# Substitutions in a nanobody modelled against protein piccolo

The target is protein piccolo.

Target sequence: MGEIKIALKKEIKTEGDQLVLEILQCRNITYKFKSPDHLPDLYVKLYVVNIATQKRIIKKKTRVCRHDREPSFNETFRFCMNPAGHSLQLFLVSNAGKFVKKTLIGEAYVWLDKVDLRKRVVSWHKLLASTAQIHS

Starting nanobody, numbered sequentially along the chain: QVQLQESGGGLVQAGGSLRLSCKASGITLSRFNVTWYRQAPGKERELVALIYPGSEPYTVDSVKGRFTISRDNVQNTVYLEMNNLKPEDTAVYYCNAKLGIRAPPYWGQGTQVTVSS

Modelled complex:
Amino acid sequence: MGEIKIALKKEIKTEGDQLVLEILQCRNITYKFKSPDHLPDLYVKLYVVNIATQKRIIKKKTRVCRHDREPSFNETFRFCMNPAGHSLQLFLVSNAGKFVKKTLIGEAYVWLDKVDLRKRVVSWHKLLASTAQIHS
Amino acid sequence: QVQLQESGGGLVQAGGSLRLSCKASGITLSRFNVTWYRQAPGKERELVALIYPGSEPYTVDSVKGRFTISRDNVQNTVYLEMNNLKPEDTAVYYCNAKLGIRAPPYWGQGTQVTVSS
Repeated sequence: MGEIKIALKKEIKTEGDQLVLEILQCRNITYKFKSPDHLPDLYVKLYVVNIATQKRIIKKKTRVCRHDREPSFNETFRFCMNPAGHSLQLFLVSNAGKFVKKTLIGEAYVWLDKVDLRKRVVSWHKLLASTAQIHS
Repeated sequence: QVQLQESGGGLVQAGGSLRLSCKASGITLSRFNVTWYRQAPGKERELVALIYPGSEPYTVDSVKGRFTISRDNVQNTVYLEMNNLKPEDTAVYYCNAKLGIRAPPYWGQGTQVTVSS
């Protein structure tokens, strides 16, 4: 369903480890909107999940990028946590209007143990189709 | 009707290998987040490995390098290949499938793995 660009690193501070997540941009969004001329309002919903327990420990979302099929969010999120044993779950959501259910465009998963967080790592992740609708 | 059926368990000597299968009917597993769990007697169920659509497989540290999770979309089946088995791997192994983070899970009935010393 397209791709999402993010950056990840870990910062070690005197008050503890900090996971730094940047939600940068999306590209090649292939979701079939109601018309080929439709310019969607898009945002990213994200969760940090403990893999062993499957519990969501953090929930955040970006601002809405309006009327753009290739949104640039460029938002930074900082979390006081040890990223070991955790996953990042990303959901691209279409905000279809005041009286219309939000539509899940695609989702991506990142295993934080598989990323060398000692430096800032920038990468594209494939957004996979989802059949579930998002409720706020 | 959605059903997950685990198979491939049994009794094996330490150092041996087994391949568990999770075959699905009523759903297309390639779209699902599939997780293997295990539960030893007197212990809580624990995650062992997972495979999400379009992502690299993940295994926990205790089985890293010994267990491999994989997906066969033609057979609508997810496998857990277990090598260099140890007595502490003795458990009932369960397959779990979720369509997304908010979807209800489907569970198999489990398959027993027993590793003798």

All structures and binding outcomes described here are computed predictions, and none has been measured.

## Round 1: Y52Q

Engineered into the starting design, our first incumbent, Y52Q loosens predicted binding. Tyr52, in the binder's CDR2 loop, hydrogen-bonds to target Gln54 and rests against target Tyr109 and Trp111. The variant cannot be placed reliably on the target. Glutamine can still form hydrogen bonds, so the missing ring is the likelier cause.

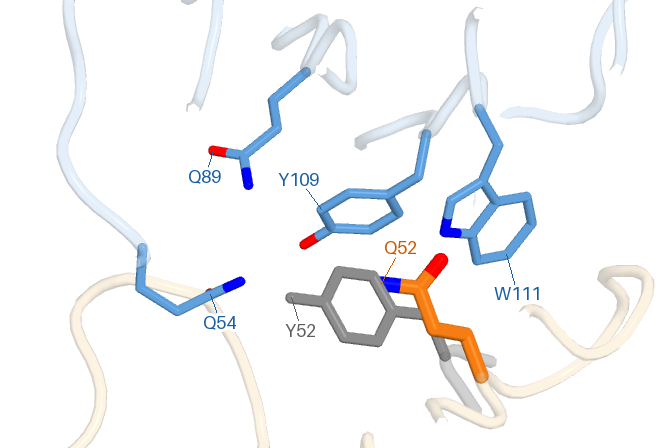
Y52Q, with the old side chain in gray, the new one in orange, and target Gln54, Gln89, Tyr109 and Trp111 in blue. Here and below, any dashes link polar atoms that lie close in one sampled model; some don't hold up in repeat predictions, and the text doesn't count them.

## Round 2: P57L

Predicted affinity after P57L is reduced. The backbone of Pro57, in CDR2, accepts a hydrogen bond from target Lys114. Leucine has the same carbonyl to offer, so proline may matter because it stiffens the loop, although the variant's pose is too uncertain to confirm this.

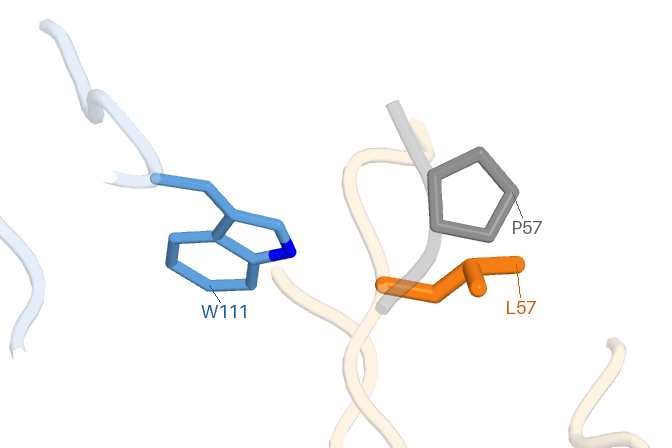
P57L beside target Trp111.

## Round 3: Y52F

With Y52F, modelled binding holds about steady, and the incumbent stays. Phenylalanine retains the ring that meets target Tyr109 and Trp111 but lacks a hydroxyl for target Gln54. No dependable pose emerges, yet the contrast with glutamine suggests that the ring matters more than the hydrogen bond.

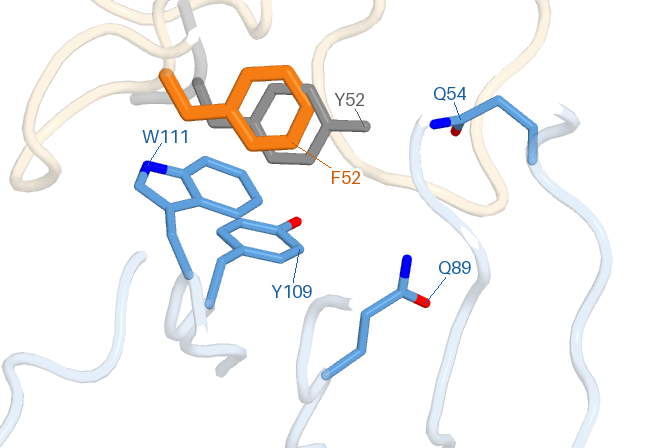
Y52F among target Gln54, Gln89, Tyr109 and Trp111.

## Round 4: Y52I

Y52I is predicted to impair binding. Isoleucine is hydrophobic, but its branched chain cannot present a flat face to target Tyr109 and Trp111. Its contacts are unresolved. Since only phenylalanine has matched tyrosine, the position seems to need aromatic shape as well as nonpolar surface.

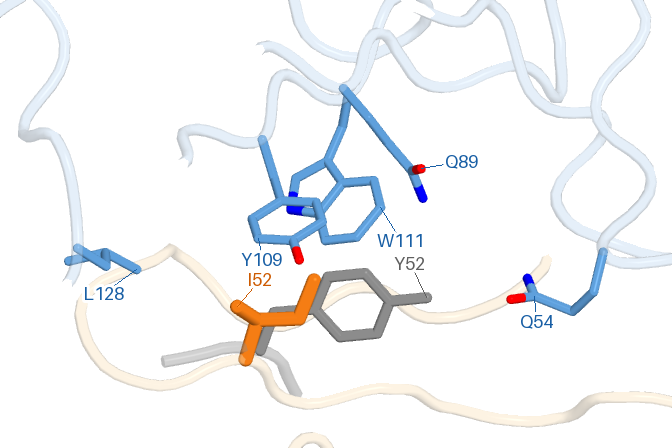
Y52I with target Gln54, Gln89, Tyr109, Trp111 and Leu128.

## Round 5: Y58F

Built into the incumbent, Y58F weakens computed binding. Tyr58 of CDR2 lies against target Ile51, Trp111 and Asp113 and hydrogen-bonds to that aspartate. The variant's placement is uncertain, but the substitution removes only the hydroxyl, which points to a useful bond with the carboxylate.

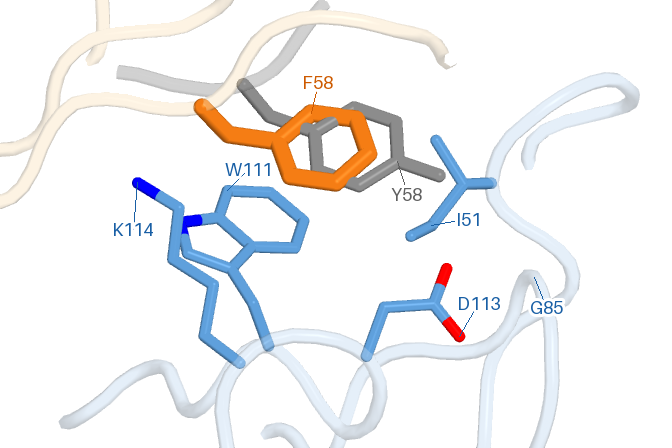
Y58F with target Ile51, Gly85, Trp111, Asp113 and Lys114.

## Round 6: L50M

Expected affinity after L50M is essentially unchanged, so leucine stays. Leu50 of CDR2 packs against target Trp111, and methionine does the same. Both are nonpolar and similar in volume, which probably lets either cover this part of the indole ring.

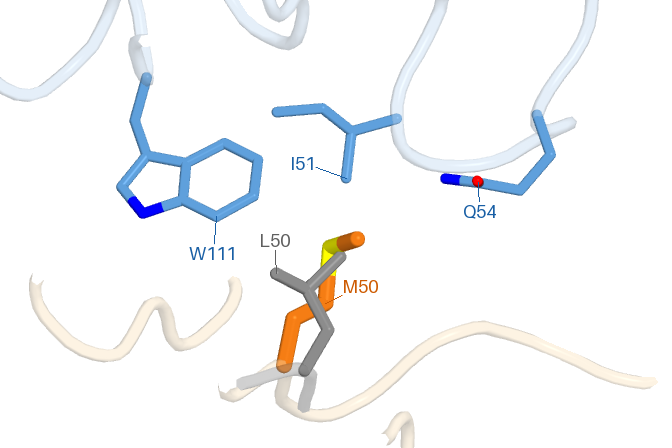
L50M near target Ile51, Gln54 and Trp111.

## Round 7: E56Y

With E56Y, modelled binding drops. Glu56 of CDR2 hydrogen-bonds to target Trp111 through its backbone, which tyrosine could in principle do too. The variant has no trustworthy pose, so the contacts leave the loss unexplained.

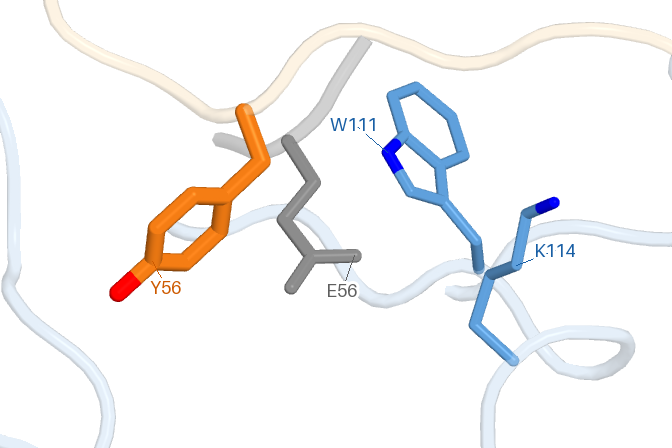
E56Y beside target Trp111 and Lys114.

## Round 8: S55V

S55V is predicted to improve binding greatly, and the variant becomes the incumbent. Ser55 of CDR2 hydrogen-bonds to the backbone of target Tyr109. Valine gives up that bond and nestles against target Tyr109 and Trp111. Two positions apart on a strand, these aromatic residues point the same way, and covering them with a nonpolar group plausibly outweighs a hydrogen bond that water could also supply.

The pose shifts as well, so the effect may not be purely local. Binder Ile101 loses contact with target Gln89, and binder Asp61 comes near the like-charged target Asp113.

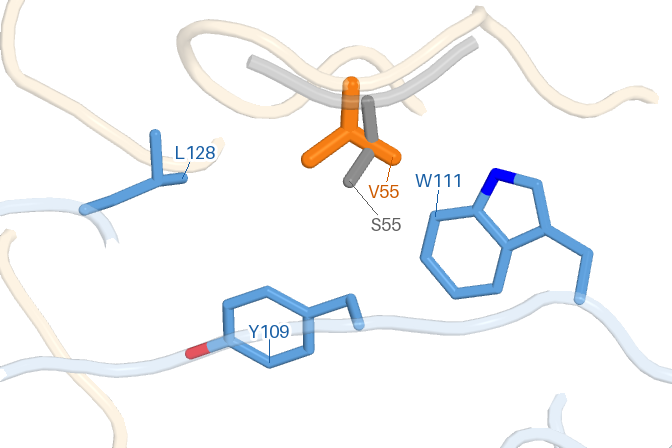
S55V with target Tyr109, Trp111 and Leu128.

## Round 9: A103T

Introduced into the new incumbent, A103T roughly preserves predicted binding and is not kept. Neither alanine nor threonine at this CDR3 position touches the target consistently. Binder Leu99 gains a contact with target Ala132, to no evident benefit.

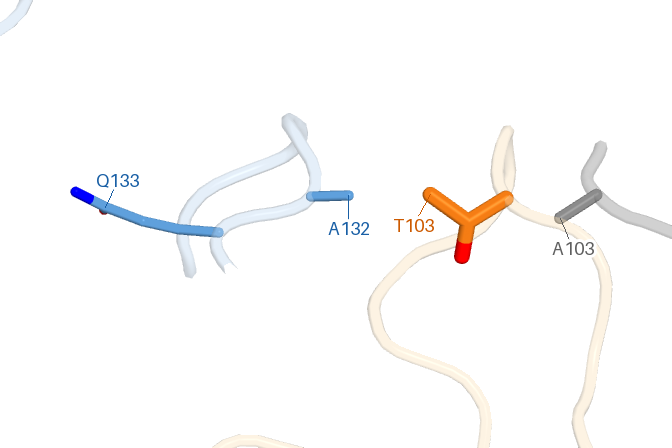
A103T with target Ala132 and Gln133.

## Round 10: L50N

Computed affinity after L50N is sharply reduced. Asparagine puts a polar amide where leucine meets target Trp111, and the complex can no longer be modelled with confidence. A likely reason is the cost of stripping water from an amide without giving it hydrogen-bond partners, a cost that methionine avoids.

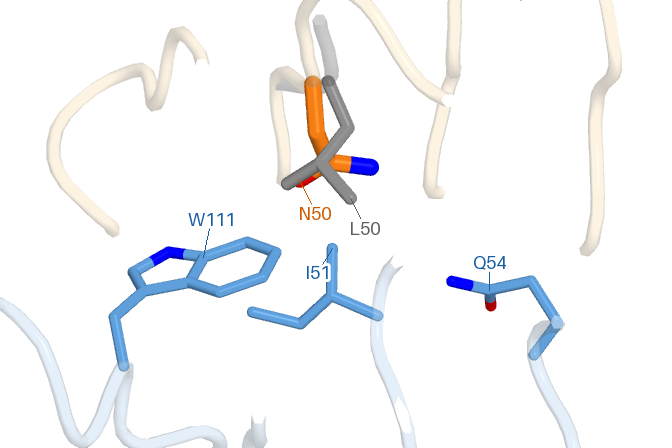
L50N near target Ile51, Gln54 and Trp111.

## Round 11: I101F

With I101F, modelled binding rises, and the substitution joins S55V in the incumbent. Before the change, Ile101 of CDR3 touches only target Phe91. Phenylalanine keeps that contact, reaches target Arg56 and Gln89, and forms a backbone hydrogen bond to target Glu107.

The broader ring probably covers more of these strands than isoleucine can. Binder Asp61 also no longer sits close to target Asp113, which may ease some repulsion.

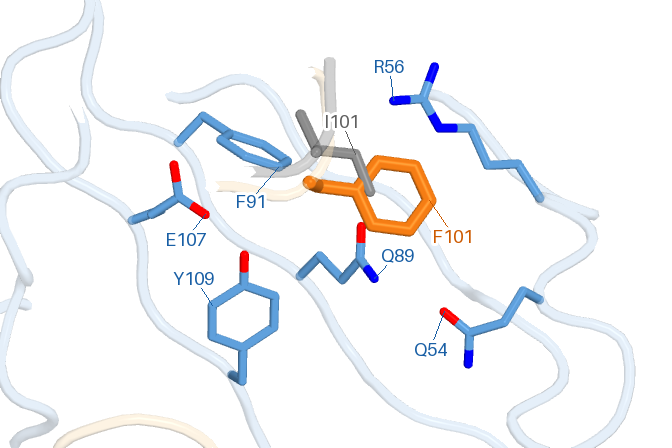
I101F among target Gln54, Arg56, Gln89, Phe91, Glu107 and Tyr109.

## Round 12: R31K

R31K appears to have little effect on predicted binding, and arginine stays. The exchange conserves a positive charge in CDR1, where neither residue makes a lasting target contact. Binder Leu47, in the framework, loses its packing against target Ile51 and Ala52 without apparent cost.

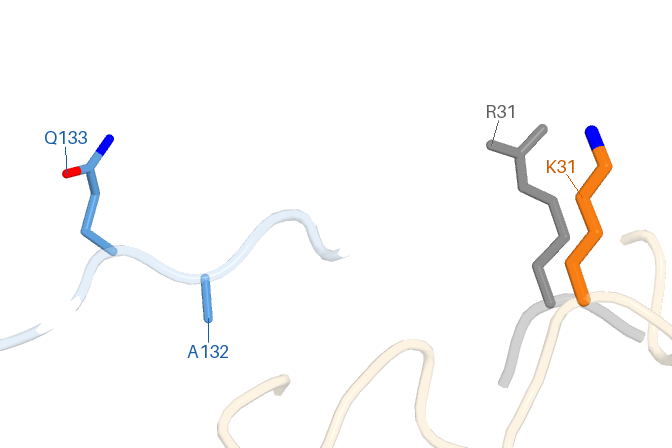
R31K with target Ala132 and Gln133.

## Round 13: L50Y

Placed in the incumbent, L50Y loosens predicted binding severely. Leucine fits against target Trp111, whereas the tyrosine variant finds no reliable pose. Its large, rigid ring may crowd the site. Together with methionine and asparagine, it suggests that both size and polarity are constrained here.

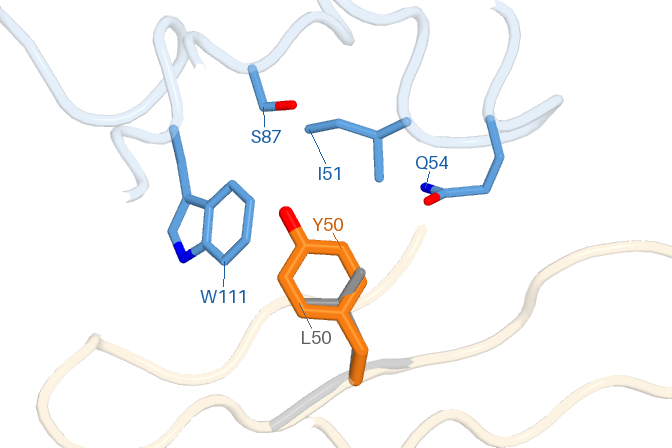
L50Y laid onto the incumbent's pose, with target Ile51, Gln54, Ser87 and Trp111.

## Round 14: N33H

Predicted affinity after N33H is improved, and the substitution is carried forward with S55V/I101F. Asn33 of CDR1 hydrogen-bonds to target Tyr109, while histidine only grazes it, so the local contacts do not explain the gain.

The benefit may be indirect. Binder Pro57 regains its backbone hydrogen bond to target Lys114, and binder Phe101 adds packing against target Val49. On the other hand, binder Asp61 again approaches target Asp113, and binder Leu47 loses touch with target Ala52.

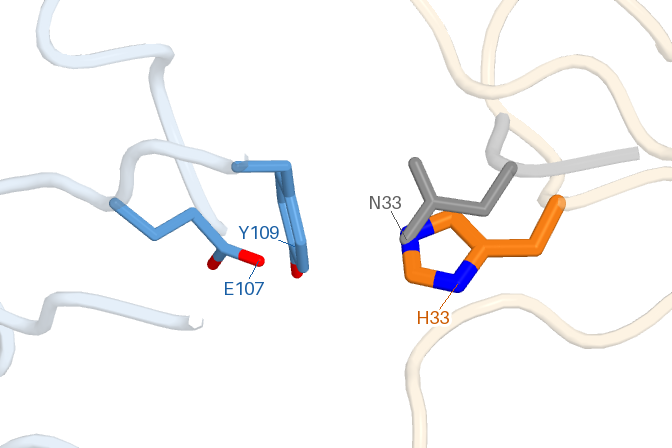
N33H beside target Glu107 and Tyr109.

## Round 15: E56W

With E56W, modelled binding falls. In the incumbent, binder Glu56 both packs against target Trp111 and bonds to it through the backbone. Tryptophan keeps the bond but loses the packing, despite its size. Tyrosine also fares worse here, so bulky rings may fit poorly, or the negative charge may help near target Lys114.

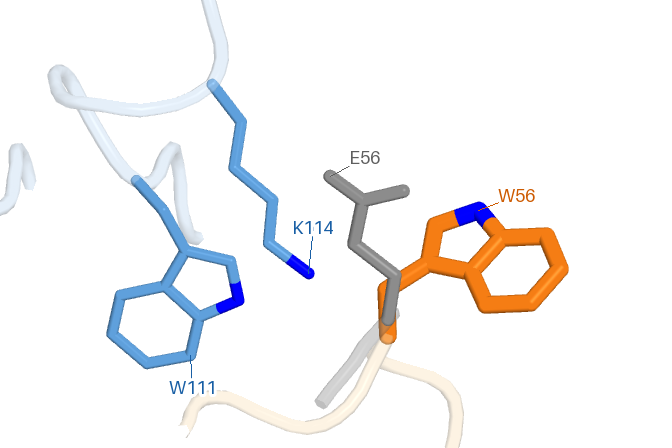
E56W beside target Trp111 and Lys114.

## Round 16: Y58P

Y58P is predicted to impair binding greatly. Binder Tyr58 packs against target Ile51 and Trp111 and bonds to target Asp113. Proline touches target Trp111 and Lys114, giving up the other two partners.

The pose also shifts, breaking the hydrogen bonds from binder Tyr52 to target Gln54 and from binder Pro57 to target Lys114. Binder Tyr52 now bonds to target Ser87, binder His33 bonds to target Tyr109, and binder Asp61 leaves target Asp113, but these changes evidently fail to compensate. Proline probably distorts the backbone in addition to removing a useful side chain.

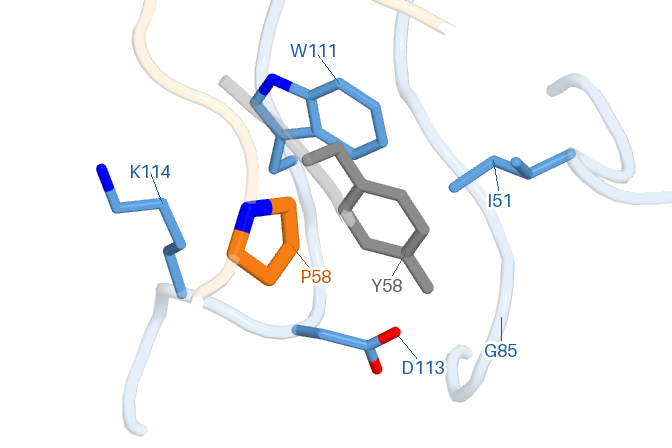
Y58P with target Ile51, Gly85, Trp111, Asp113 and Lys114.

## Round 17: Y58F

Engineered into the present incumbent, Y58F weakens predicted binding, as it does in the starting design. This time the contacts are resolved: phenylalanine still packs against target Ile51 and Trp111 and loses only the hydrogen bond to target Asp113. The hydroxyl therefore seems to contribute at binder position 58, although it looks dispensable at position 52.

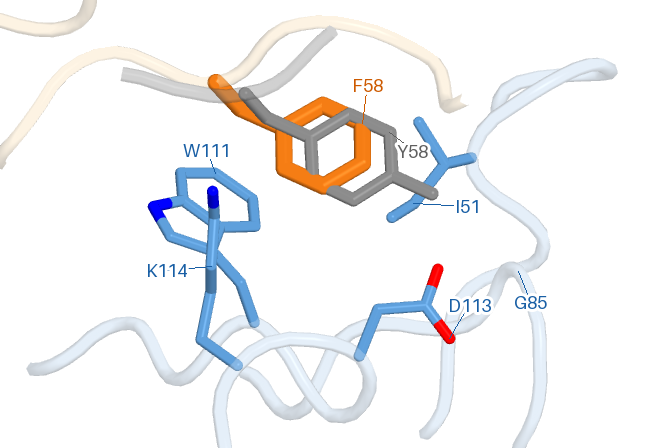
Y58F among target Ile51, Gly85, Trp111, Asp113 and Lys114.

## The resulting design: S55V/I101F/N33H

The best design overall carries S55V/I101F/N33H. It is predicted to bind far better than the starting nanobody, and its interface is modelled with confidence.

Final sequence: QVQLQESGGGLVQAGGSLRLSCKASGITLSRFHVTWYRQAPGKERELVALIYPGVEPYTVDSVKGRFTISRDNVQNTVYLEMNNLKPEDTAVYYCNAKLGFRAPPYWGQGTQVTVSS

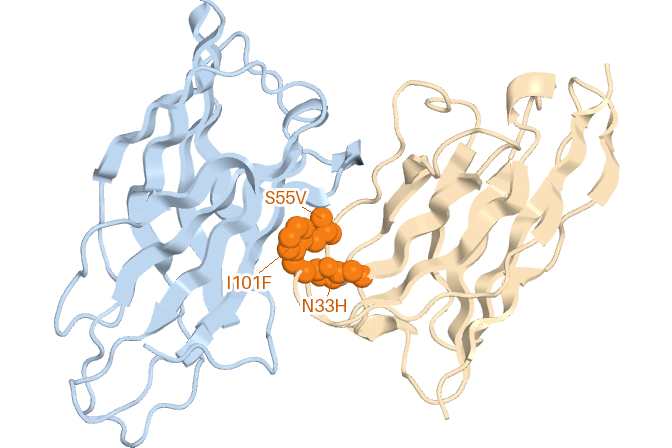
The whole final complex, with the target in pale blue, the binder in pale orange and the S55V/I101F/N33H side chains as orange spheres.

## What this target wants from a binder

The predictions favor a CDR2 that covers target Tyr109 and Trp111 with well-fitted nonpolar surface. On the binder, that means a medium-sized hydrophobic residue at position 50 (leucine or methionine), an aromatic ring at 52 and valine at 55. Glu56 and Pro57 supply backbone hydrogen bonds and are preferred to the replacements tried. Position 58 favors tyrosine, with its ring against target Ile51 and Trp111 and its hydroxyl bonded to target Asp113.

Outside CDR2, the models favor phenylalanine at binder position 101, spanning target Val49, Gln54, Arg56 and Gln89, and histidine at 33, for less obvious reasons. Conservative changes at binder positions 31 and 103 make little difference. Like charges remain close at binder Asp61 with target Asp113 and at binder Arg102 with target Arg56, but neither binder residue has been varied.

For predicted affinity, the binder substitutions to avoid are a polar amide or large ring at 50, a nonaromatic residue at 52, bulky aromatics at 56, leucine at 57, and phenylalanine or especially proline at 58.